User: Which surface of protein yippee-like 5 does this antibody Fv cover?

Target: MGRIFLDHIGGTRLFSCANCDAILTNRSELISTRFTGATGRAFLFNKVVNLQYSEVQDRVMLTGRHMVRDVSCKNCNSKLGWIYEFATEDSQRYKEGRVILERALVRESEGFEEHVPSDNS

Starting design: VH: EVQLVQSGAEVKKPGASVKVSCKASGYTFTDYFMHWVRQAPGQGLEWIGGINPLFDYAFYRRKFQGRVTMTADTSTSTVYMELSSLRSEDTAVYYCARLSPGLGQDLDYWGQGTLVTVSS VL: DVQVTQSPSSLSASVGDRVTITCRSSQSNDFLLDEYDLSWYLHKPGKAPQLLIYEASKRASGVPDRFSGSGSGTDFTLTISSLQPEDFATYYCQQDFDNEYTFGQGTKVEIK

Predicted structure:
Amino acid sequence: MGRIFLDHIGGTRLFSCANCDAILTNRSELISTRFTGATGRAFLFNKVVNLQYSEVQDRVMLTGRHMVRDVSCKNCNSKLGWIYEFATEDSQRYKEGRVILERALVRESEGFEEHVPSDNS
Amino acid sequence: EVQLVQSGAEVKKPGASVKVSCKASGYTFTDYFMHWVRQAPGQGLEWIGGINPLFDYAFYRRKFQGRVTMTADTSTSTVYMELSSLRSEDTAVYYCARLSPGLGQDLDYWGQGTLVTVSS
Amino acid sequence: DVQVTQSPSSLSASVGDRVTITCRSSQSNDFLLDEYDLSWYLHKPGKAPQLLIYEASKRASGVPDRFSGSGSGTDFTLTISSLQPEDFATYYCQQDFDNEYTFGQGTKVEIK
């Protein structure tokens, strides 16, 4: 049995799946920390990799009606959050195409920093 | 009107357990987390944990992990906090408080408090 | 664990005075500027706590404008611009970090 190929997003200060350590995103993609999911605090990200998506769901929130998909880790199938497909209120449309990851379901780690060779390149 | 009504005062012996209830009304119970905070005599406020009643998902301050259990009954809109292996330092007023996810994740409504006294 | 420290522990002031309470956290939310999860609560004997300030500087509904919050990083301040007799209470700051909700030890404000 081989591992599933995982995409690489790059950068430092990475967020990974708390269950299997698959890299999901980095701090530069973070848009807001002011969200709440099933496990508490949730973060809104611009770009997240290594996800699988559920079917579209209609979800009524305090900020209005949204169409979302649940997202899970592509590597281990653990649930991680959701993606916004559509928001009915104009003030909420900035979320469309963006991903919520629940803070308790991911962990932060140091990423790889690219080193400049000391031989003067 | 949002209201959180807690069960009455309890007197317990060391080593026993206590279960405090918090009945919510005036809002959609499953839309909001419920947290528990206590205040021992002469002390400040201390957070214990919280629960998402929609998914029956609870998380606890590390100090209480293994001694506290929070549950929710959506049919009665009631959250319960059970604290086991009681010690005299667990004597406190216990509050339930609702978390407001749309207002910066703050505790916006509080129950009236339940005094739990642990004495031999 | 997050440590949250308030100063002073208590103070006495007259009606009309400007009162300042400080709160320092051992952790900073450095993910985004201006997203500080720092709240202030008022607690009177025999009553439940009451939210005053959320997100470091935003006044909760129904809270008089003499209450204001400020600060960033690890250092935060609650200011009462003109103390009123009903402001006798203990004030708590509280930080949310990684689903850890930590209260300061409290500041008792006594009216002379």

Advisor: Mostly a loop running from target L30 to R41, with nearby arginines and the hydrophobic L62. All structures and binding outcomes here are computed, not measured. Numbering is sequential along each chain, and binder residues are marked VH or VL.

User: Does binding get worse or better with VH Q105V?

Advisor: Most likely neither, so the start remains the working design. Valine loses glutamine's hydrogen bond to target T36 and hardly reaches R41. A new bond from the VH P101 backbone to T36 may compensate.

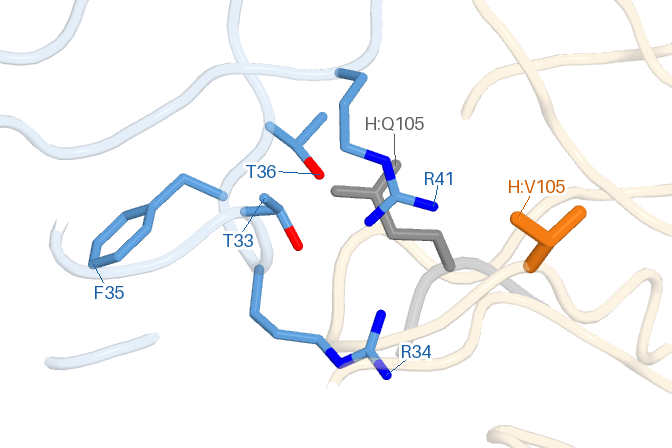
VH Q105V near target T36 and R41, with the old side chain gray, the new one orange and target residues blue. Only one of the repeated predictions is pictured each time, with dashes for its possible hydrogen bonds; the text counts only contacts that most of the models share.

User: Would you keep VL D96E or drop it?

Advisor: Keep it; predicted binding improves. Both acids form a salt bridge with target R41. Glutamate's extra length may allow better geometry, though the contacts alone don't explain the gain.

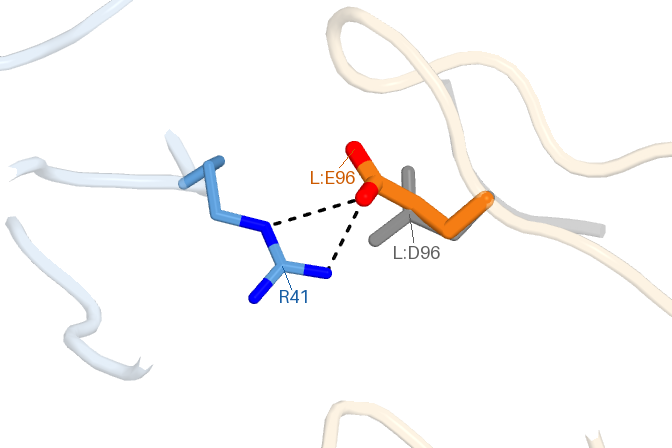
VL D96E beside target R41.

User: Does VH P101Y damage the interface?

Advisor: Yes, predicted binding suffers, so proline stays. Tyrosine still lies against target L62, but VL salt bridges to target R13 and R103 disappear. The bulkier ring may shift how the Fv sits.

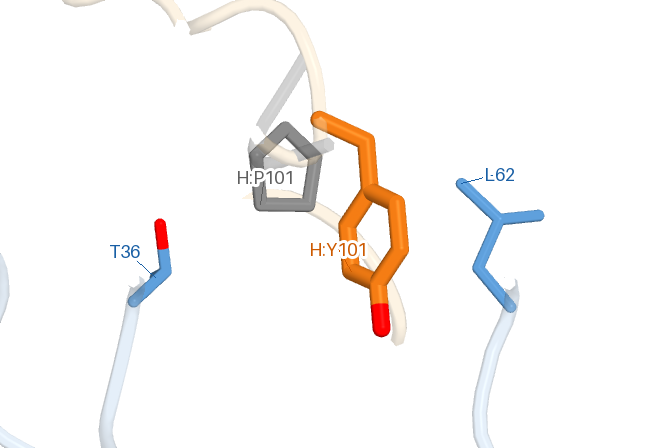
VH P101Y with target T36 and L62.

User: If the working design acquires VH P101Q and VL F31R, which way does binding move?

Advisor: Probably nowhere; the prediction is flat, and neither is kept. Glutamine maintains the contact with target L62. Arginine gives up phenylalanine's contact with target L30 and pairs with E108, but also approaches the positive R103, so attraction and repulsion may cancel.

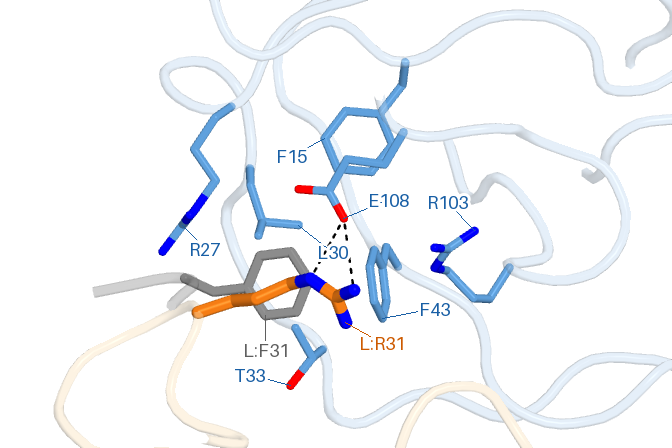
VL F31R among target R27, L30, F43, R103 and E108.

User: Is binding worse or better with VH Q105F?

Advisor: Slightly better in the prediction, and it joins the working design. The hydrogen bond to target T36 goes, while contact with R41 remains. An aromatic face suits arginine's flat, charged group, which may outweigh the loss.

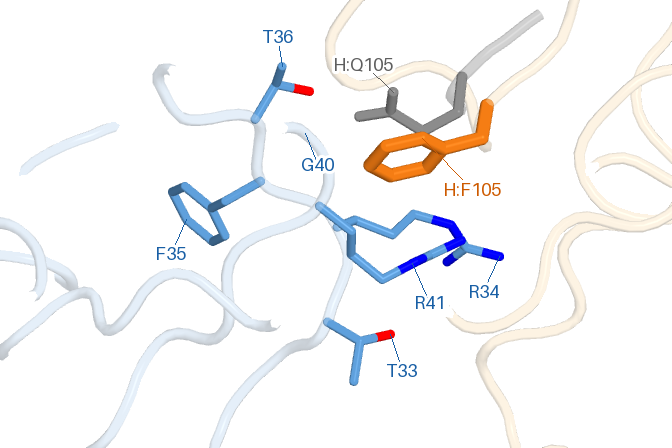
VH Q105F with target T36 and R41.

User: Keep or drop VL L32Q?

Advisor: Either way; computed binding doesn't shift, so leucine stays. Leucine rests against target S32, whereas glutamine only grazes R27, suggesting that the old contact contributes little.

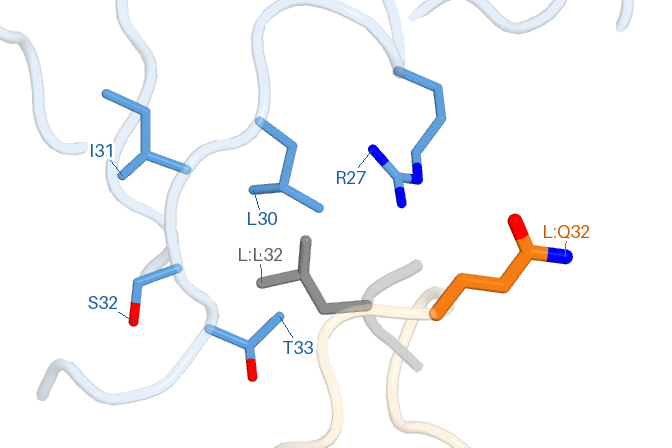
VL L32Q near target R27 and S32.

User: Would VH F105I harm the interface?

Advisor: Yes, binding is expected to suffer, and phenylalanine stays. Isoleucine scarcely meets target R41, and the VL D98 salt bridge to target R103 is lost. Hydrophobicity alone seems no substitute for the ring.

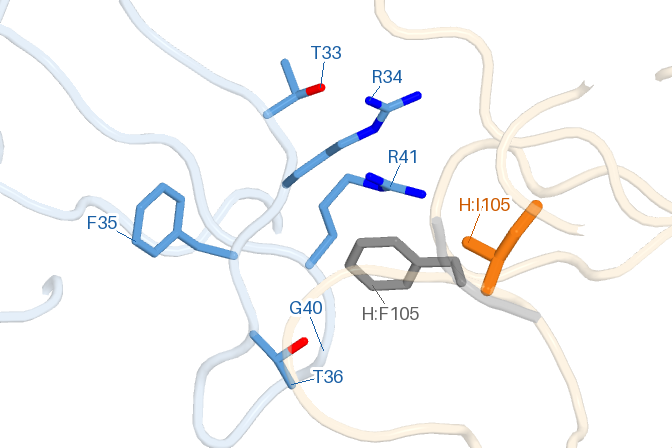
VH F105I with target T36 and R41.

User: Where would VH Y32W take binding?

Advisor: Probably nowhere; modelled binding is level, so it isn't adopted. Either ring leans on target L62, and the larger one brings no evident advantage.

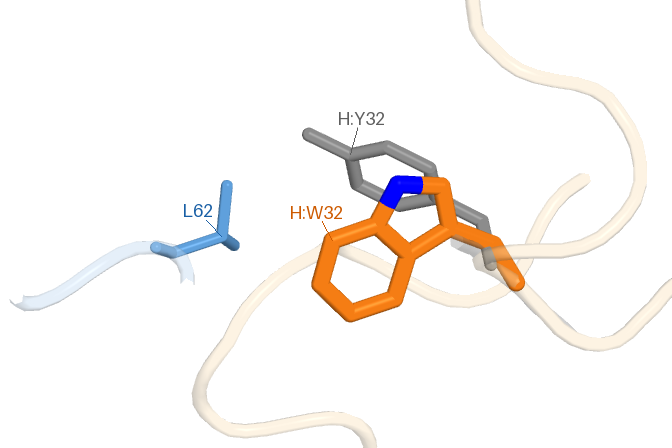
VH Y32W beside target L62.

User: Worse or better with VH F105V?

Advisor: Far worse, by prediction, so it is dropped. Valine keeps little of the ring's contact with target R41, and VL F31 loses its hold on target R27 and L30. As with isoleucine, a branched side chain may lack the reach. Yet valine matches glutamine in the first round, so the size of this loss may depend on the surrounding design.

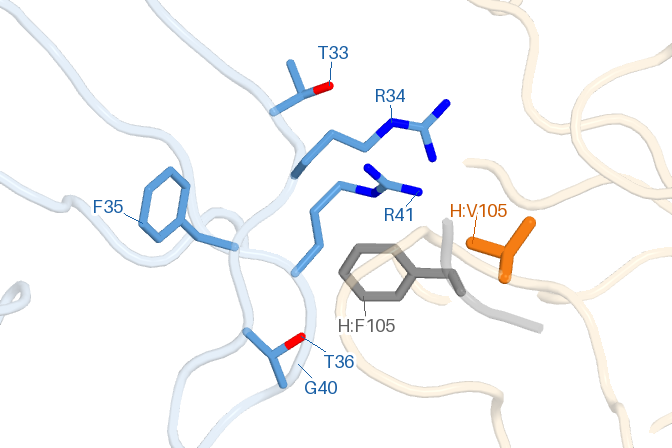
VH F105V with target T36 and R41.

User: Would you keep VH G104Y?

Advisor: It makes little difference to predicted binding, so glycine stays. Neither residue makes lasting contact with the target. VL E35 loses hydrogen bonds to target S32 and T33 but gains a salt bridge to R34, possibly an even trade.

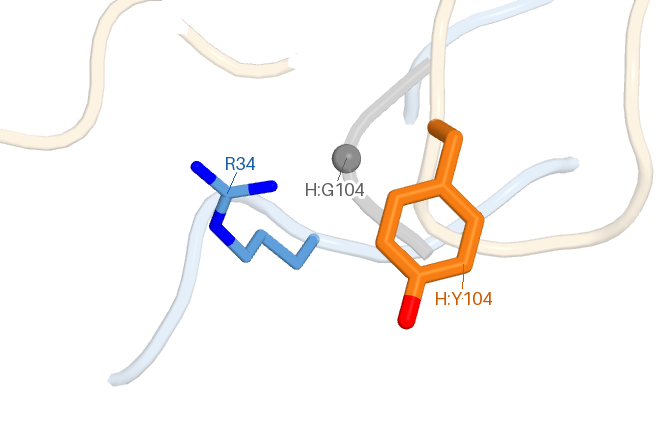
VH G104Y near target R34.

User: Does VH G104K hurt the interface?

Advisor: Yes, computed binding weakens, and it is left out. Lysine finds no stable partner either, while VL E35 and Y36 lose contacts with target R34. Since tyrosine is tolerated, positive charge near that arginine is a likelier cause than size.

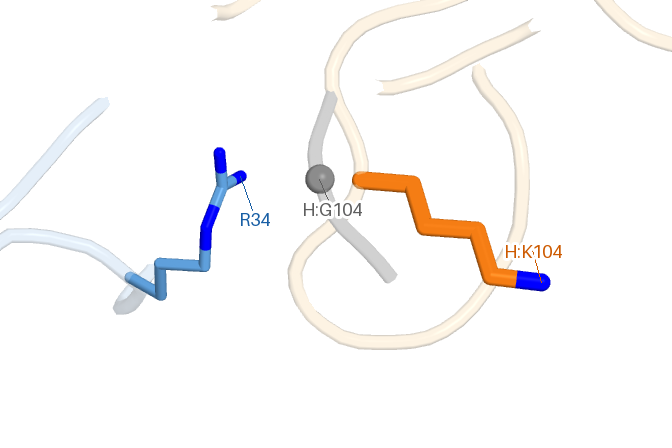
VH G104K near target R34.

User: With VH L103G and VL Y36D together, which way does binding go?

Advisor: Slightly upward in the prediction, and both are carried forward. Glycine brushes target R34, F35 and T36, where leucine has no consistent contact. Aspartate only skims target R34, without the backbone hydrogen bond that tyrosine makes. Loop flexibility or added negative charge could help, but this round can't separate them.

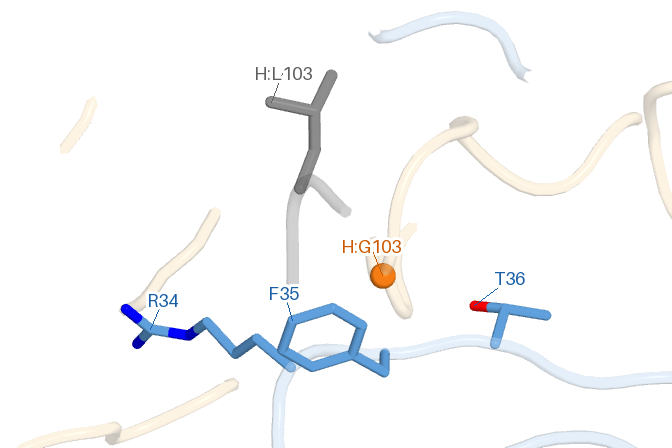
VH L103G near target R34, F35 and T36, with the old binder laid onto the new pose.

User: Is the pair VH P101I and VL D37Y worse or better?

Advisor: Predicted binding is far worse, so neither stays. Isoleucine preserves contact with target L62. Tyrosine touches target R34 and R41 and hydrogen-bonds to R34, but aspartate's salt bridges to both are gone. That lost charge is a plausible cause, although neither replacement is tested alone.

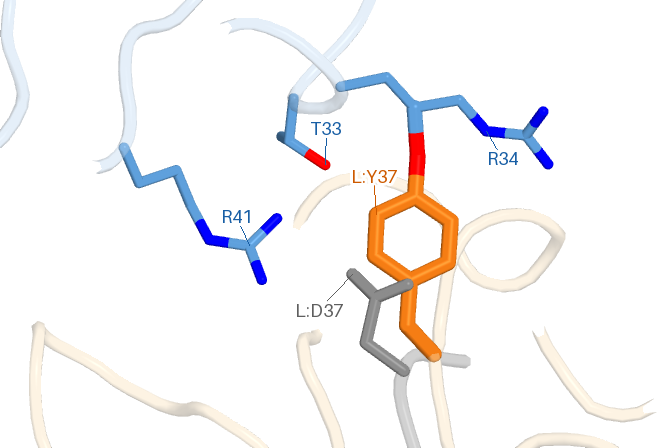
VL D37Y with target R34 and R41.

User: Keep or drop VH F105G with VL E35D?

Advisor: Drop them; modelled binding falls sharply. Glycine removes the ring that covers target R41. The shorter aspartate loses glutamate's hydrogen bonds to target S32 and T33 and its contact with R34. Either loss, or both, could be responsible.

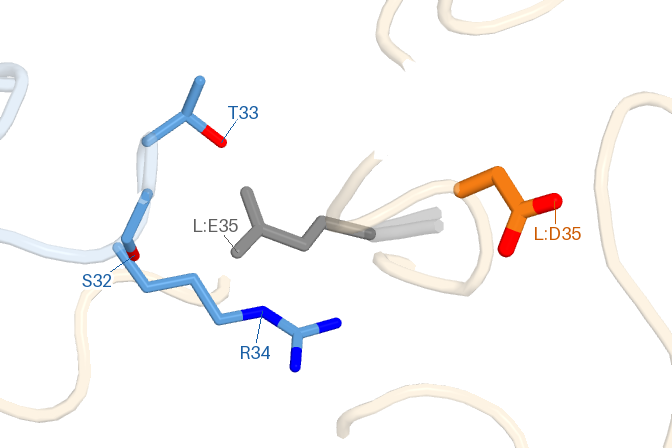
VL E35D with target S32, T33 and R34.

User: Is VH N52W damaging?

Advisor: Yes, binding is predicted to be far worse, so asparagine stays. It hydrogen-bonds to the backbone of target A38, where tryptophan may be too large. The variant's placement on the target is too uncertain to confirm that explanation.

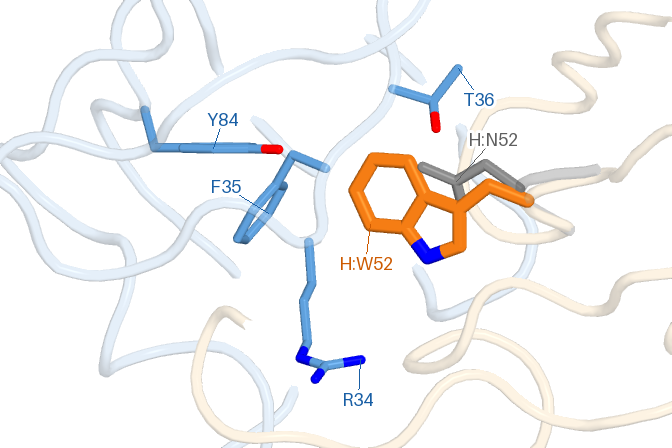
VH N52W with target R34, F35, T36 and Y84, with the old binder laid onto the new pose.

User: Suppose the working design takes VH D31L and VH P101G. Where does binding move?

Advisor: Upward, the prediction says, and both are kept. Leucine settles against target L62, which aspartate hardly reaches, while glycine gives up most of proline's contact there. A nonpolar partner should suit L62, and glycine may ease the loop, but the credit belongs to the pair.

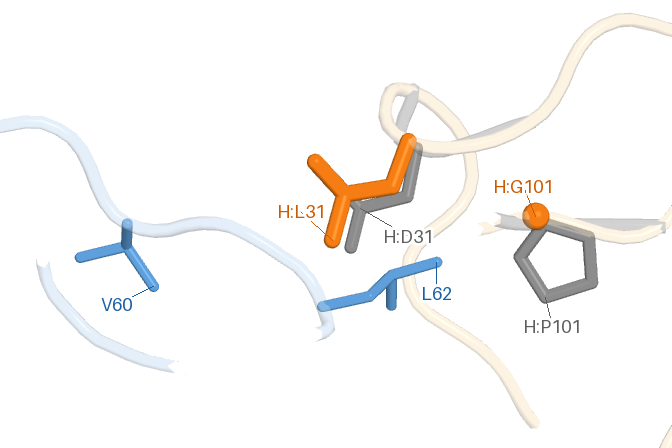
VH D31L and VH P101G near target V60 and L62.

User: Does VH Y32H make binding worse or better?

Advisor: Slightly better, as computed, so it is adopted. Histidine meets target L62 as tyrosine does, and the VH G103 backbone gains a hydrogen bond to target T36. The smaller ring may let the neighbouring loop settle.

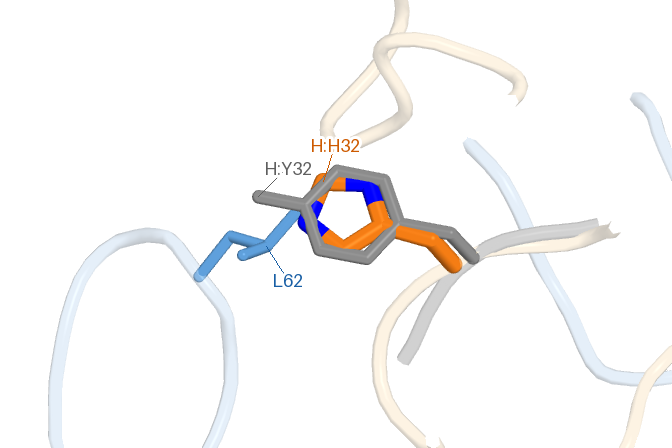
VH Y32H beside target L62.

User: Which design ranks highest overall?

Advisor: The one carrying VH D31L, Y32H, P101G, L103G and Q105F with VL Y36D and D96E. Its predicted binding is far better than the start's, and its interface is modelled with confidence.

Final design: VH: EVQLVQSGAEVKKPGASVKVSCKASGYTFTLHFMHWVRQAPGQGLEWIGGINPLFDYAFYRRKFQGRVTMTADTSTSTVYMELSSLRSEDTAVYYCARLSGGGGFDLDYWGQGTLVTVSS VL: DVQVTQSPSSLSASVGDRVTITCRSSQSNDFLLDEDDLSWYLHKPGKAPQLLIYEASKRASGVPDRFSGSGSGTDFTLTISSLQPEDFATYYCQQEFDNEYTFGQGTKVEIK

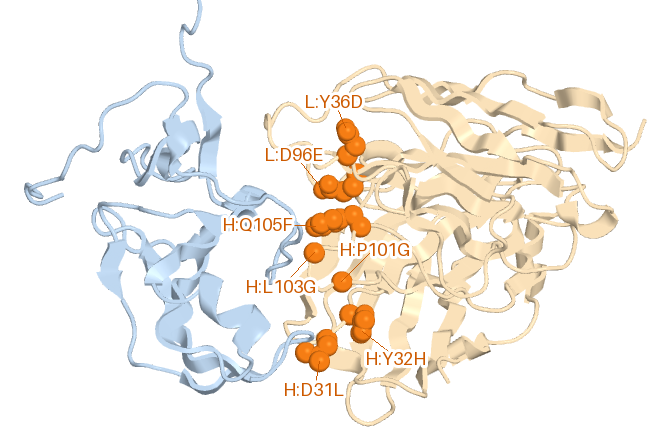
The whole final complex, with the target pale blue, the binder pale orange and side chains that differ from the start as orange spheres.

User: What does this target want from a binder?

Advisor: The predictions favor acids facing its arginines: VL D37 for target R34 and R41, and glutamate over aspartate at VL 96 for R41. VL D30, E55 and D98 also form salt bridges, though none is varied here. Target R41 appears to prefer an aromatic ring at VH 105 as well.

Along the target loop, they favor keeping the hydrogen bonds of VL E35 and VH N52, while VH F33, F55 and Y57 supply aromatic cover. Around target L62, the best combination is VH L31 and H32 with glycine at VH 101.

They argue against small or branched aliphatic residues in place of VH F105, lysine at VH 104, tyrosine at VH 101 and tryptophan at VH 52. Shortening VL E35 or removing the charge of VL D37 also looks risky, though that evidence comes only from paired replacements.